# Editing a nanobody against the mRNA interferase RelE/StbE

The target is the mRNA interferase RelE/StbE from Hyphomicrobiales, or possibly one domain of it: MKPITYTPSAVRALTKLQKSMRLAIVEKLGRYAETGAGDVRALTGRPGARLRVGDYRIVFIETDDAIQVHAIGHRRDIYD

The starting design is a nanobody (VHH) of 125 residues: QVQLVESGGGSVQAGGSLRLSCAASGNTDSIYSMGWFRQGPGKEREGVASINTRSGSTYYTDSVKGRFTISQDNAKNTIYLQMNSLKPEDTAMYFCAGTKLRYLLTLYGFAYDYWGRGTQVTVSS

Structure prediction before any mutation:
């Protein structure tokens, strides 16, 4: 299973969330890393992907060695 | 509903070894990952080692690789941290943590639900 790392901005976004949503995001990222399962779409016209969890979008870069989470935002913040 | 109790801390000279234990009690069937965190004087808490108790997978912070080993005894609901070649910078309060998340192997404290009270490790030169 690839390790999941978070940029400092992603950590700040996660710590501002209600605990239940933060844990849901972390679990769904972990499931994707372990199994490949999840609502994941490649980003259009740039490297990376996004995972949908409820009304939140998690933007990440996946390499052979790791998954690095770059951003977490509510859909009202125009990530979609 | 889950209690975590650390033990095995103490004082040791640089180069020495200590073995920490963390016993989990209560509704432990729901815990899928556990880990060790530490907080030195004037520092932020940092992850040291984690283990997925179902798969046995482990993950370590770079500064302890080759010196520290996390392990488990599933029959006792206990994890261990074997700390060898101790250095003064390893001085910290060491905390055991646990989570119900199935797909977790991380050193990020925000992912952990249950925390022990900590055990002090002091390494003198």
């Amino acid at each position: 299973m690839k390790p999941i790392t978070y940029t400092p901005s992603a950590v700040r976004a996660l710590t501002k969330l209600q605990k239940s949503m933060r844990l849901a995001i972390v679990e769904k990222l972990g499931r994707y890393a372990e199994t490949g399962a999840g609502d994941v779409r490649a980003l259009t016209g740039r490297p990376g992907a996004r995972l949908r969890v409820g009304d939140y979008r998690i933007v990440f870069i996946e390499t052979d060695d790791a998954i690095q989470v770059h951003a977490i935002g509510h859909r009202r913040d125009i990530y979609d | 509903q889950v209690q975590l109790v650390e033990s095995g801390g103490g004082s040791v000279q640089a180069g020495g070894s200590l073995r920490l234990s963390c016993a989990a009690s209560g509704n432990t069937d729901s815990i899928y990952s556990m880990g060790w965190f530490r907080q030195g004087p004037g520092k932020e808490r940092e992850g040291v080692a984690s283990i997925n108790t179902r798969s046995g997978s482990t993950y370590y912070t770079d500064s302890v690789k080759g010196r520290f080993t996390i392990s488990q005894d599933n029959a006792k609901n206990t994890i261990y941290l074997q700390m060898n070649s101790l250095k003064p910078e390893d001085t910290a309060m060491y905390f055991c943590a646990g989570t119900k998340l199935r797909y977790l192997l991380t050193l990020y404290g925000f992912a952990y639900d249950y925390w022990g009270r900590g055990t002090q490790v002091t390494v003198s030169s």

Residues are numbered sequentially along each chain, without an antibody numbering scheme. Every structure here is computed, and every effect on binding is a prediction drawn from the modelled interface rather than a measurement.

The nanobody meets a helical face of the target and a neighbouring strand, mostly through CDR3. Binder L101 lies against target L23, V26 and E27, while binder Y103 covers target G30, R31 and E34. Binder Y108 rests on target T5, Y6 and V11 and hydrogen-bonds to the Y6 backbone. Binder F110 sits among target Y6, V11, L14, R22 and V26, with its backbone hydrogen-bonded to R22. Binder D113 forms a salt bridge with target K19, and Y59 in CDR2 touches target P3.

Each design below makes one CDR3 edit to the best design so far, called the reference, and is compared with it. The starting design is the first reference.

Design 1. L104D is evaluated for its effect on binding, and the computed call is neutral. Binder L104 only grazes target M1 and V26, and the aspartate settles against V26. Trading a hydrocarbon for a charge would usually be costly at a buried site, so this position is probably fairly exposed. The edit is not kept.

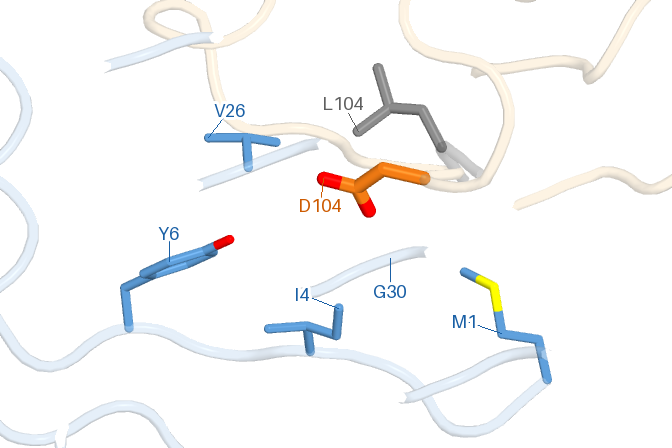
L104D with target M1, I4, Y6, V26 and G30, showing the old side chain in gray, the new one in orange and the target's residues in blue. In every panel, a dashed line is a polar contact in that particular model; the description keeps to bonds found in a majority of the models.

Design 2. For L101F, the direction of predicted binding is downward. The leucine fits against target L23, V26 and E27, whereas the phenylalanine variant cannot be placed reliably. A rigid ring may be too bulky for this spot on the helix, though there are no dependable new contacts to confirm it. The leucine stays.

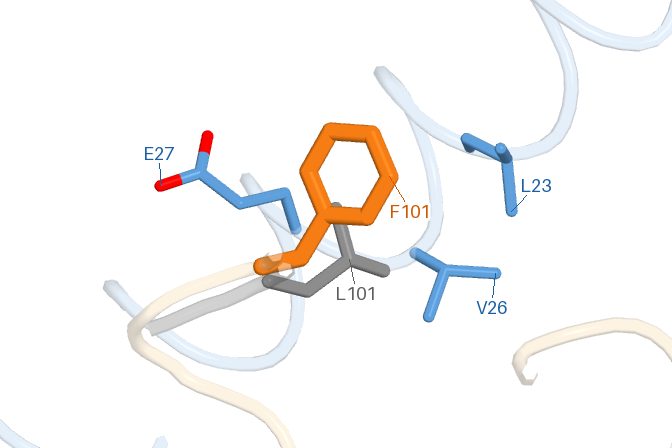
L101F beside target L23, V26 and E27.

Design 3. With R102H, the binder is predicted to grip the target about the same. The arginine makes only glancing contact with target E27. In the variant, binder H102 and Y103 each form a backbone hydrogen bond to that glutamate. These extra bonds bring no clear advantage, a reminder that more contacts need not mean a better design. The reference keeps R102.

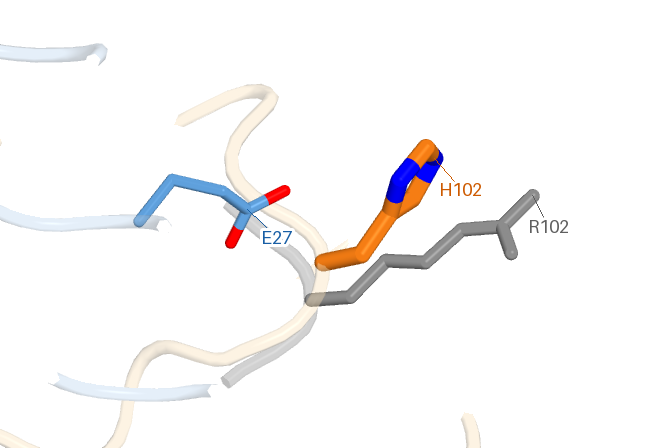
R102H next to target E27.

Design 4. With A111W in place, the binder is expected to bind far worse. The alanine just reaches target L23 and V26, and the tryptophan variant has no trustworthy binding arrangement. A lightly touching methyl group can look like room to grow, but it may instead point at a surface too close to admit a large ring. The edit is dropped.

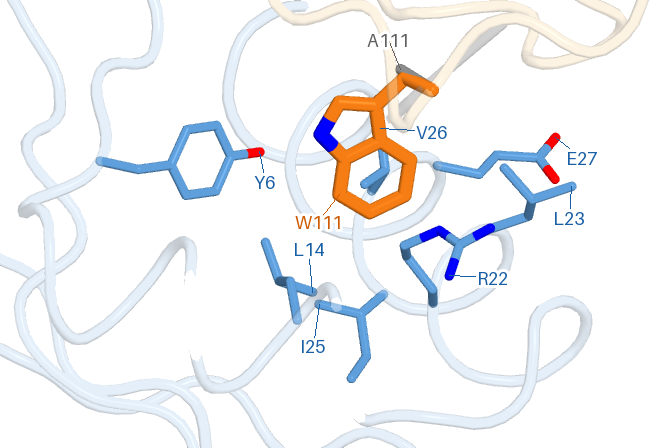
A111W laid onto the earlier design's pose, with target Y6, L14, R22, L23, I25, V26 and E27.

Design 5. Once Y103R is introduced, the nanobody becomes a weaker binder in the prediction. The tyrosine lies across target G30, R31 and E34, while the arginine variant's placement is uncertain. Glycine leaves an open patch on a helix that a flat ring can cover, and a flexible, charged side chain plausibly does this less well. Y103 remains.

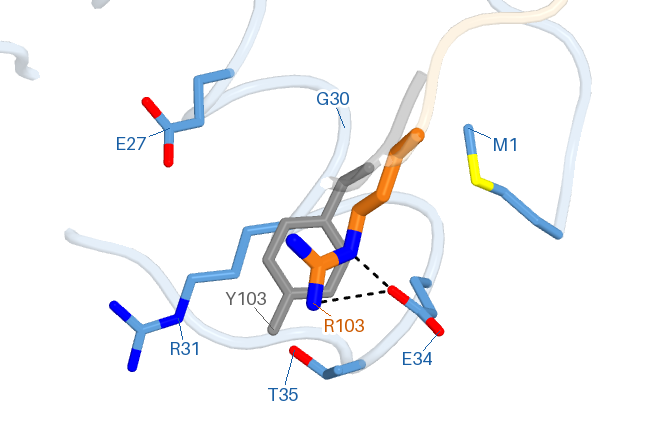
Y103R with target E27, G30, R31, E34 and T35.

Design 6. For L101V, the computed call is strongly favorable. Valine touches the same target residues as leucine: L23, V26 and E27. The new contacts appear nearby, where binder R102 now leans on target E27 and binder A111 on target V26. The shorter side chain may let the loop settle closer to the helix, which would also fit the poor result with phenylalanine. This design becomes the reference.

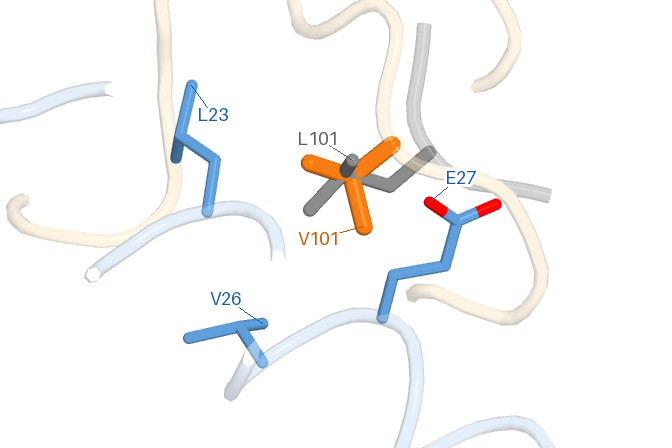
L101V against target L23, V26 and E27.

Design 7. F110D moves predicted binding in neither direction. The ring's contacts with target Y6, V11, L14 and V26 disappear, but aspartate keeps both the packing and the backbone hydrogen bond with target R22 and adds a hydrogen bond to target T15. In CDR2, binder S57 gains a hydrogen bond to the backbone of target M1, and binder Y59 gains contact with target P3 and T5. Meanwhile, binder V101, R102 and Y108 lose touch with target V26, E27 and T5, respectively. Gains and losses across the interface seem to cancel, and the reference keeps F110.

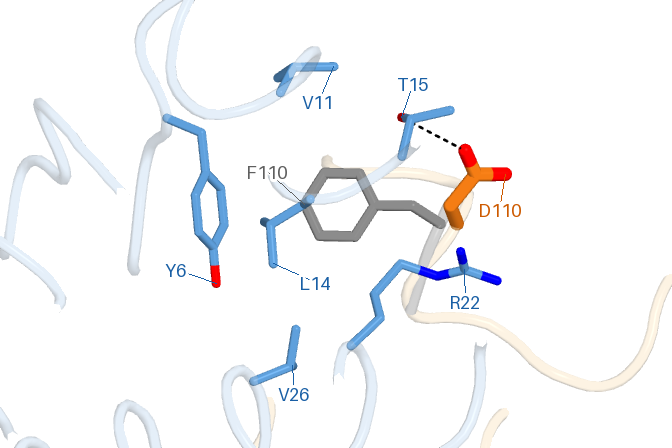
F110D among target Y6, V11, L14, T15, R22 and V26.

Design 8. With Y108I, the modelled grip on the target is far worse. Isoleucine still reaches target Y6, but gives up T5, V11 and the hydrogen bond to the Y6 backbone. Binder V101, R102 and F110 also come away from target L23, E27 and Y6, respectively. New contacts from binder Y59 to target P3, and from binder L105 to target M1 and P3, do not compensate. The tyrosine appears to help position the whole loop, and it is retained.

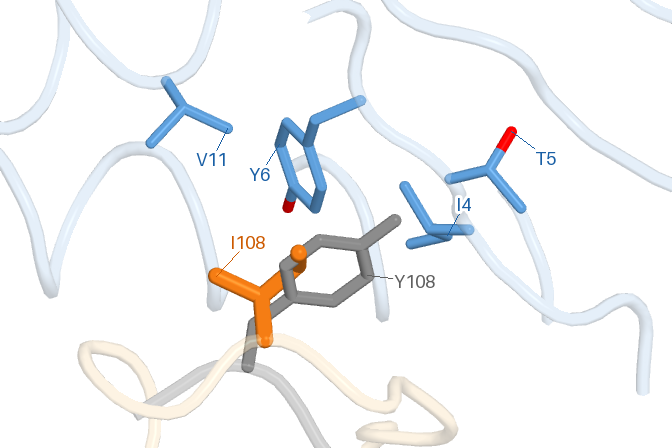
Y108I beside target I4, T5, Y6 and V11.

Design 9. With Y108F in place, the binder is expected to bind far worse. The tyrosine's contacts along the target strand give way to a complex that cannot be modelled with confidence. Phenylalanine lacks only the hydroxyl, so the likely cause is loss of the hydrogen bond to the backbone of target Y6, which isoleucine also fails to make. The edit is discarded.

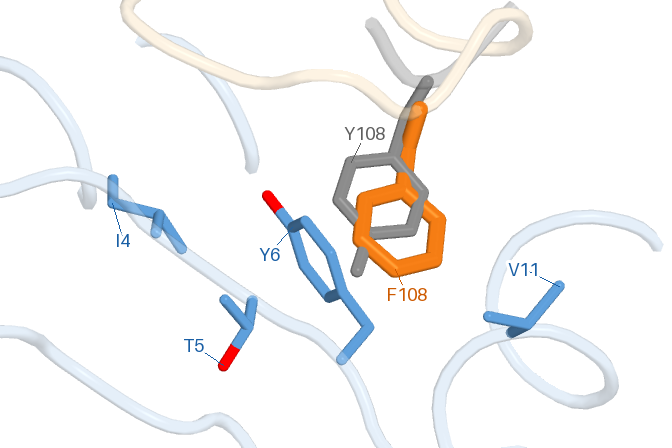
Y108F with target I4, T5, Y6 and V11.

Design 10. Once F110V is introduced, the nanobody is predicted to be a much weaker binder. Phenylalanine spans target Y6, V11, L14, R22 and V26, while the valine variant finds no dependable fit. Smaller size alone cannot explain this, because aspartate is tolerated. Valine may give up the ring's reach without offering a polar bond in exchange. F110 stays.

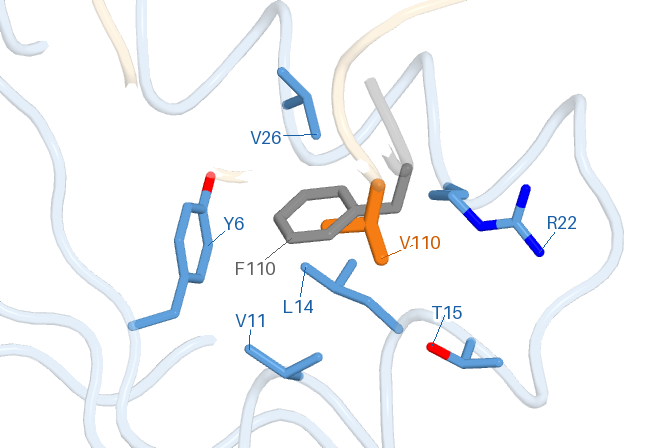
F110V surrounded by target Y6, V11, L14, T15, R22 and V26.

Design 11. For D113E, the computed call on binding is strongly favorable. Aspartate touches target K19 and forms a salt bridge with it. Glutamate, longer by one methylene, lies against both target K19 and L23, although the salt bridge is no longer seen. The benefit plausibly comes from added reach while a negative charge stays near the lysine. The reference now carries L101V+D113E.

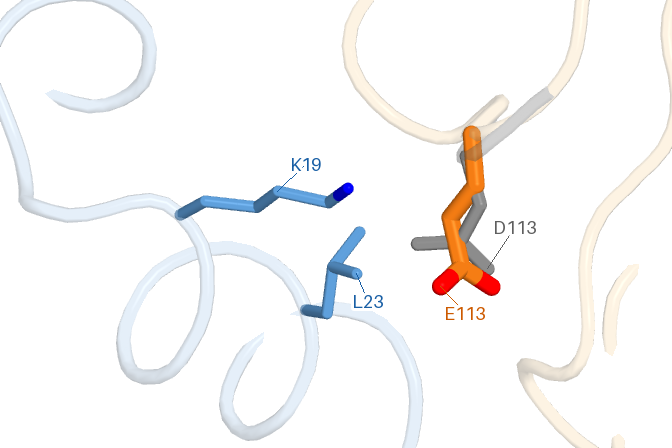
D113E alongside target K19 and L23.

Design 12. For V101A, predicted binding moves downward. Valine rests on target L23, V26 and E27, whereas alanine merely brushes L23 and E27. Binder L104 gains contact with target V26, but that is not enough. Taken with leucine and phenylalanine, this suggests a size optimum, with valine filling the space without holding the loop away. V101 is kept.

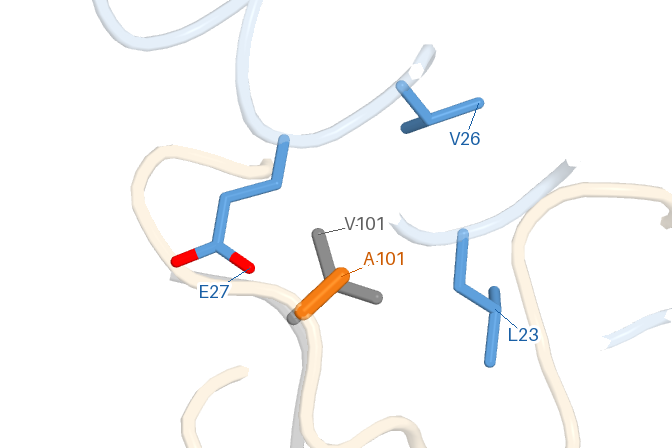
V101A facing target L23, V26 and E27.

Design 13. With Y103K, the binder is predicted to grip far worse. Lysine forms a salt bridge with target E34 but abandons the tyrosine's contacts with target G30 and R31, and binder R102 no longer rests on target E27. A surface charge pair competes with water, so it is probably a poor trade for the ring's broad coverage. The reference is unchanged.

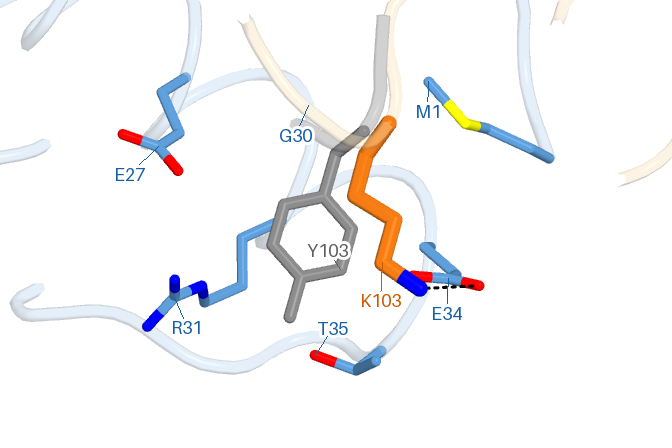
Y103K near target M1, E27, G30, R31, E34 and T35.

Design 14. With E113I in place, the binder is expected to bind worse. Isoleucine touches target K19 and L23 just as glutamate does, so the contacts do not explain the drop. One possibility is that an acid near the lysine helps even without a direct salt bridge. Of the three residues tried here, only glutamate combines that charge with contact to target L23, and it stays.

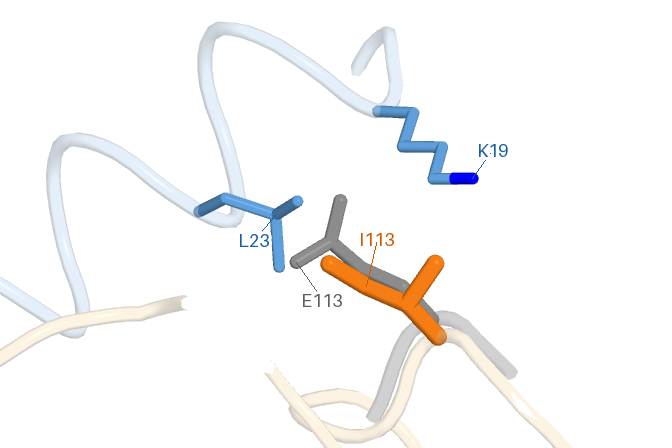
E113I beside target K19 and L23.

Design 15. Once L104V is introduced, the nanobody becomes a tighter binder in the prediction. Both side chains only skim target V26, so direct contact offers no explanation. Valine branches close to the backbone and may favor a useful loop shape that leucine and aspartate do not, but this is conjecture. The edit joins L101V+D113E in the reference.

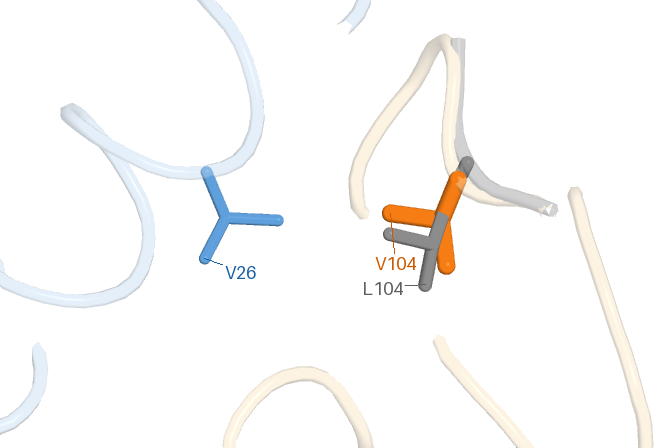
L104V next to target V26.

Design 16. For A111Y, the computed call is strongly unfavorable. Alanine sits against target V26. Tyrosine keeps that contact and adds packing and a hydrogen bond with target Y6, while binder E113 regains a contact with target K19 that the current reference lacks. These gains do not account for the outcome. Since tryptophan also fares badly, a large ring here may strain the loop's fit. A111 remains.

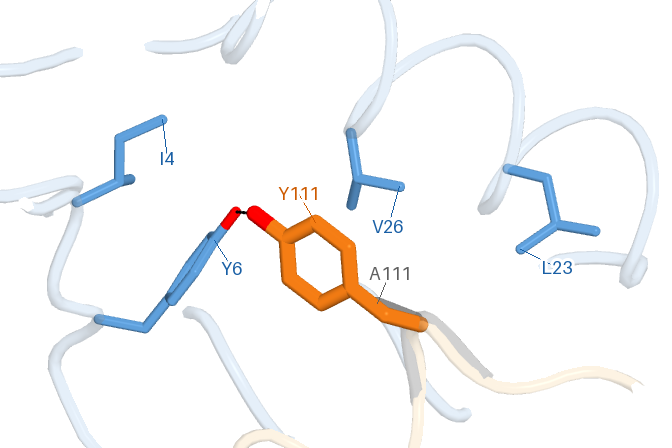
A111Y with target I4, Y6, L23 and V26.

Design 17. L105N sends predicted binding sharply downward. Leucine hardly meets target M1, whereas asparagine lies against target M1 and I4 and hydrogen-bonds to the backbone of target K2. Elsewhere, binder R102 loses the salt bridge it makes with target E27 in the reference. The new contacts may draw the loop away from a better arrangement, or the leucine may support the loop itself. The edit is not carried forward.

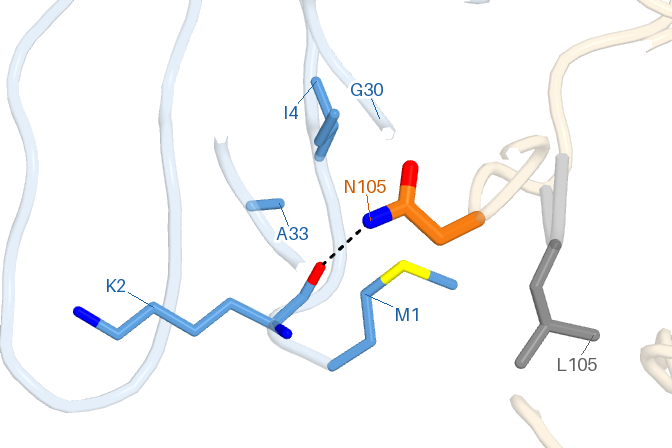
L105N among target M1, K2, I4, G30 and A33.

Design 18. With Y103F, the modelled grip is about the same. Phenylalanine covers target G30, R31 and E34 as tyrosine does, which suggests that the ring does the work here. Compare binder position 108, where removing the same hydroxyl is very costly and the tyrosine has a hydrogen-bond partner. The reference keeps Y103.

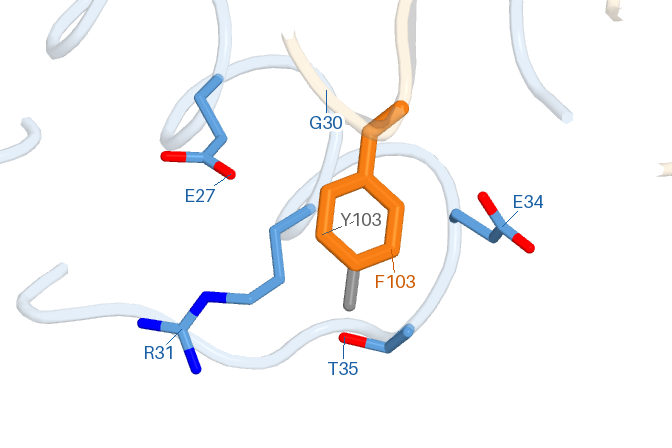
Y103F against target E27, G30, R31, E34 and T35.

Design 19. With Y103K in place, this time on the reference that includes V104, the binder is expected to bind far worse. Lysine touches target G30 and forms a salt bridge with target E34, but loses target R31. Binder R102 stops resting on target E27 and comes near the like charge of target R31. That repulsion may add to the cost of losing the ring, and the edit is dropped.

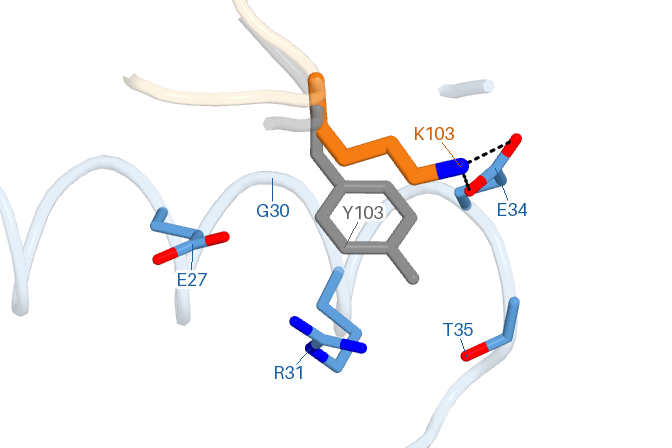
Y103K beside target E27, G30, R31, E34 and T35.

The best design overall is design 15, carrying L101V+L104V+D113E. Its interface is modelled with confidence, and it is predicted to bind far better than the starting design.

Its sequence is: QVQLVESGGGSVQAGGSLRLSCAASGNTDSIYSMGWFRQGPGKEREGVASINTRSGSTYYTDSVKGRFTISQDNAKNTIYLQMNSLKPEDTAMYFCAGTKVRYVLTLYGFAYEYWGRGTQVTVSS

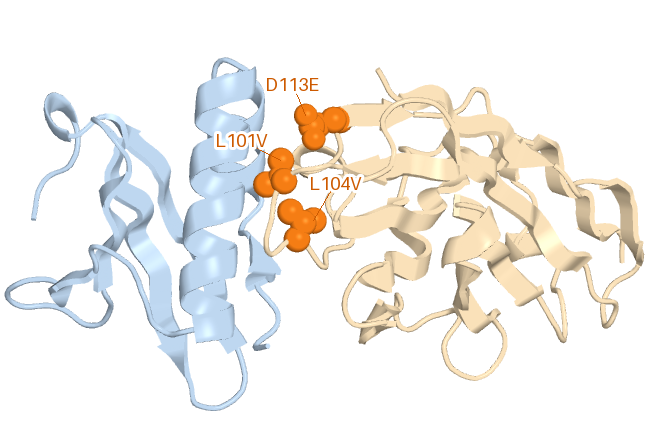
The whole final complex, with the target in pale blue, the binder in pale orange and the side chains of L101V+L104V+D113E as orange spheres.

Against this target, the predictions favor a CDR3 built around three aromatic residues. Binder position 108 needs tyrosine, apparently for its hydrogen bond to the backbone of target Y6. Position 103 takes tyrosine or phenylalanine over target G30, R31 and E34. Phenylalanine at 110 fills the largely hydrophobic patch around target Y6, V11, L14 and V26, although aspartate does about as well through different contacts.

Around these rings, the predictions reward small adjustments in size. They favor valine at binder position 101 against target L23 and E27, alanine at 111 against target V26, valine at the lightly touching position 104, and glutamate at 113 reaching target L23. Binder L105 is best left in place, and binder R102 pairs with target E27 in the best design. The predictions argue against rings at 101 or 111, alanine at 101, positive charges at 103, asparagine at 105, phenylalanine or isoleucine at 108, valine at 110 and isoleucine at 113, even where such an edit adds a hydrogen bond or a salt bridge.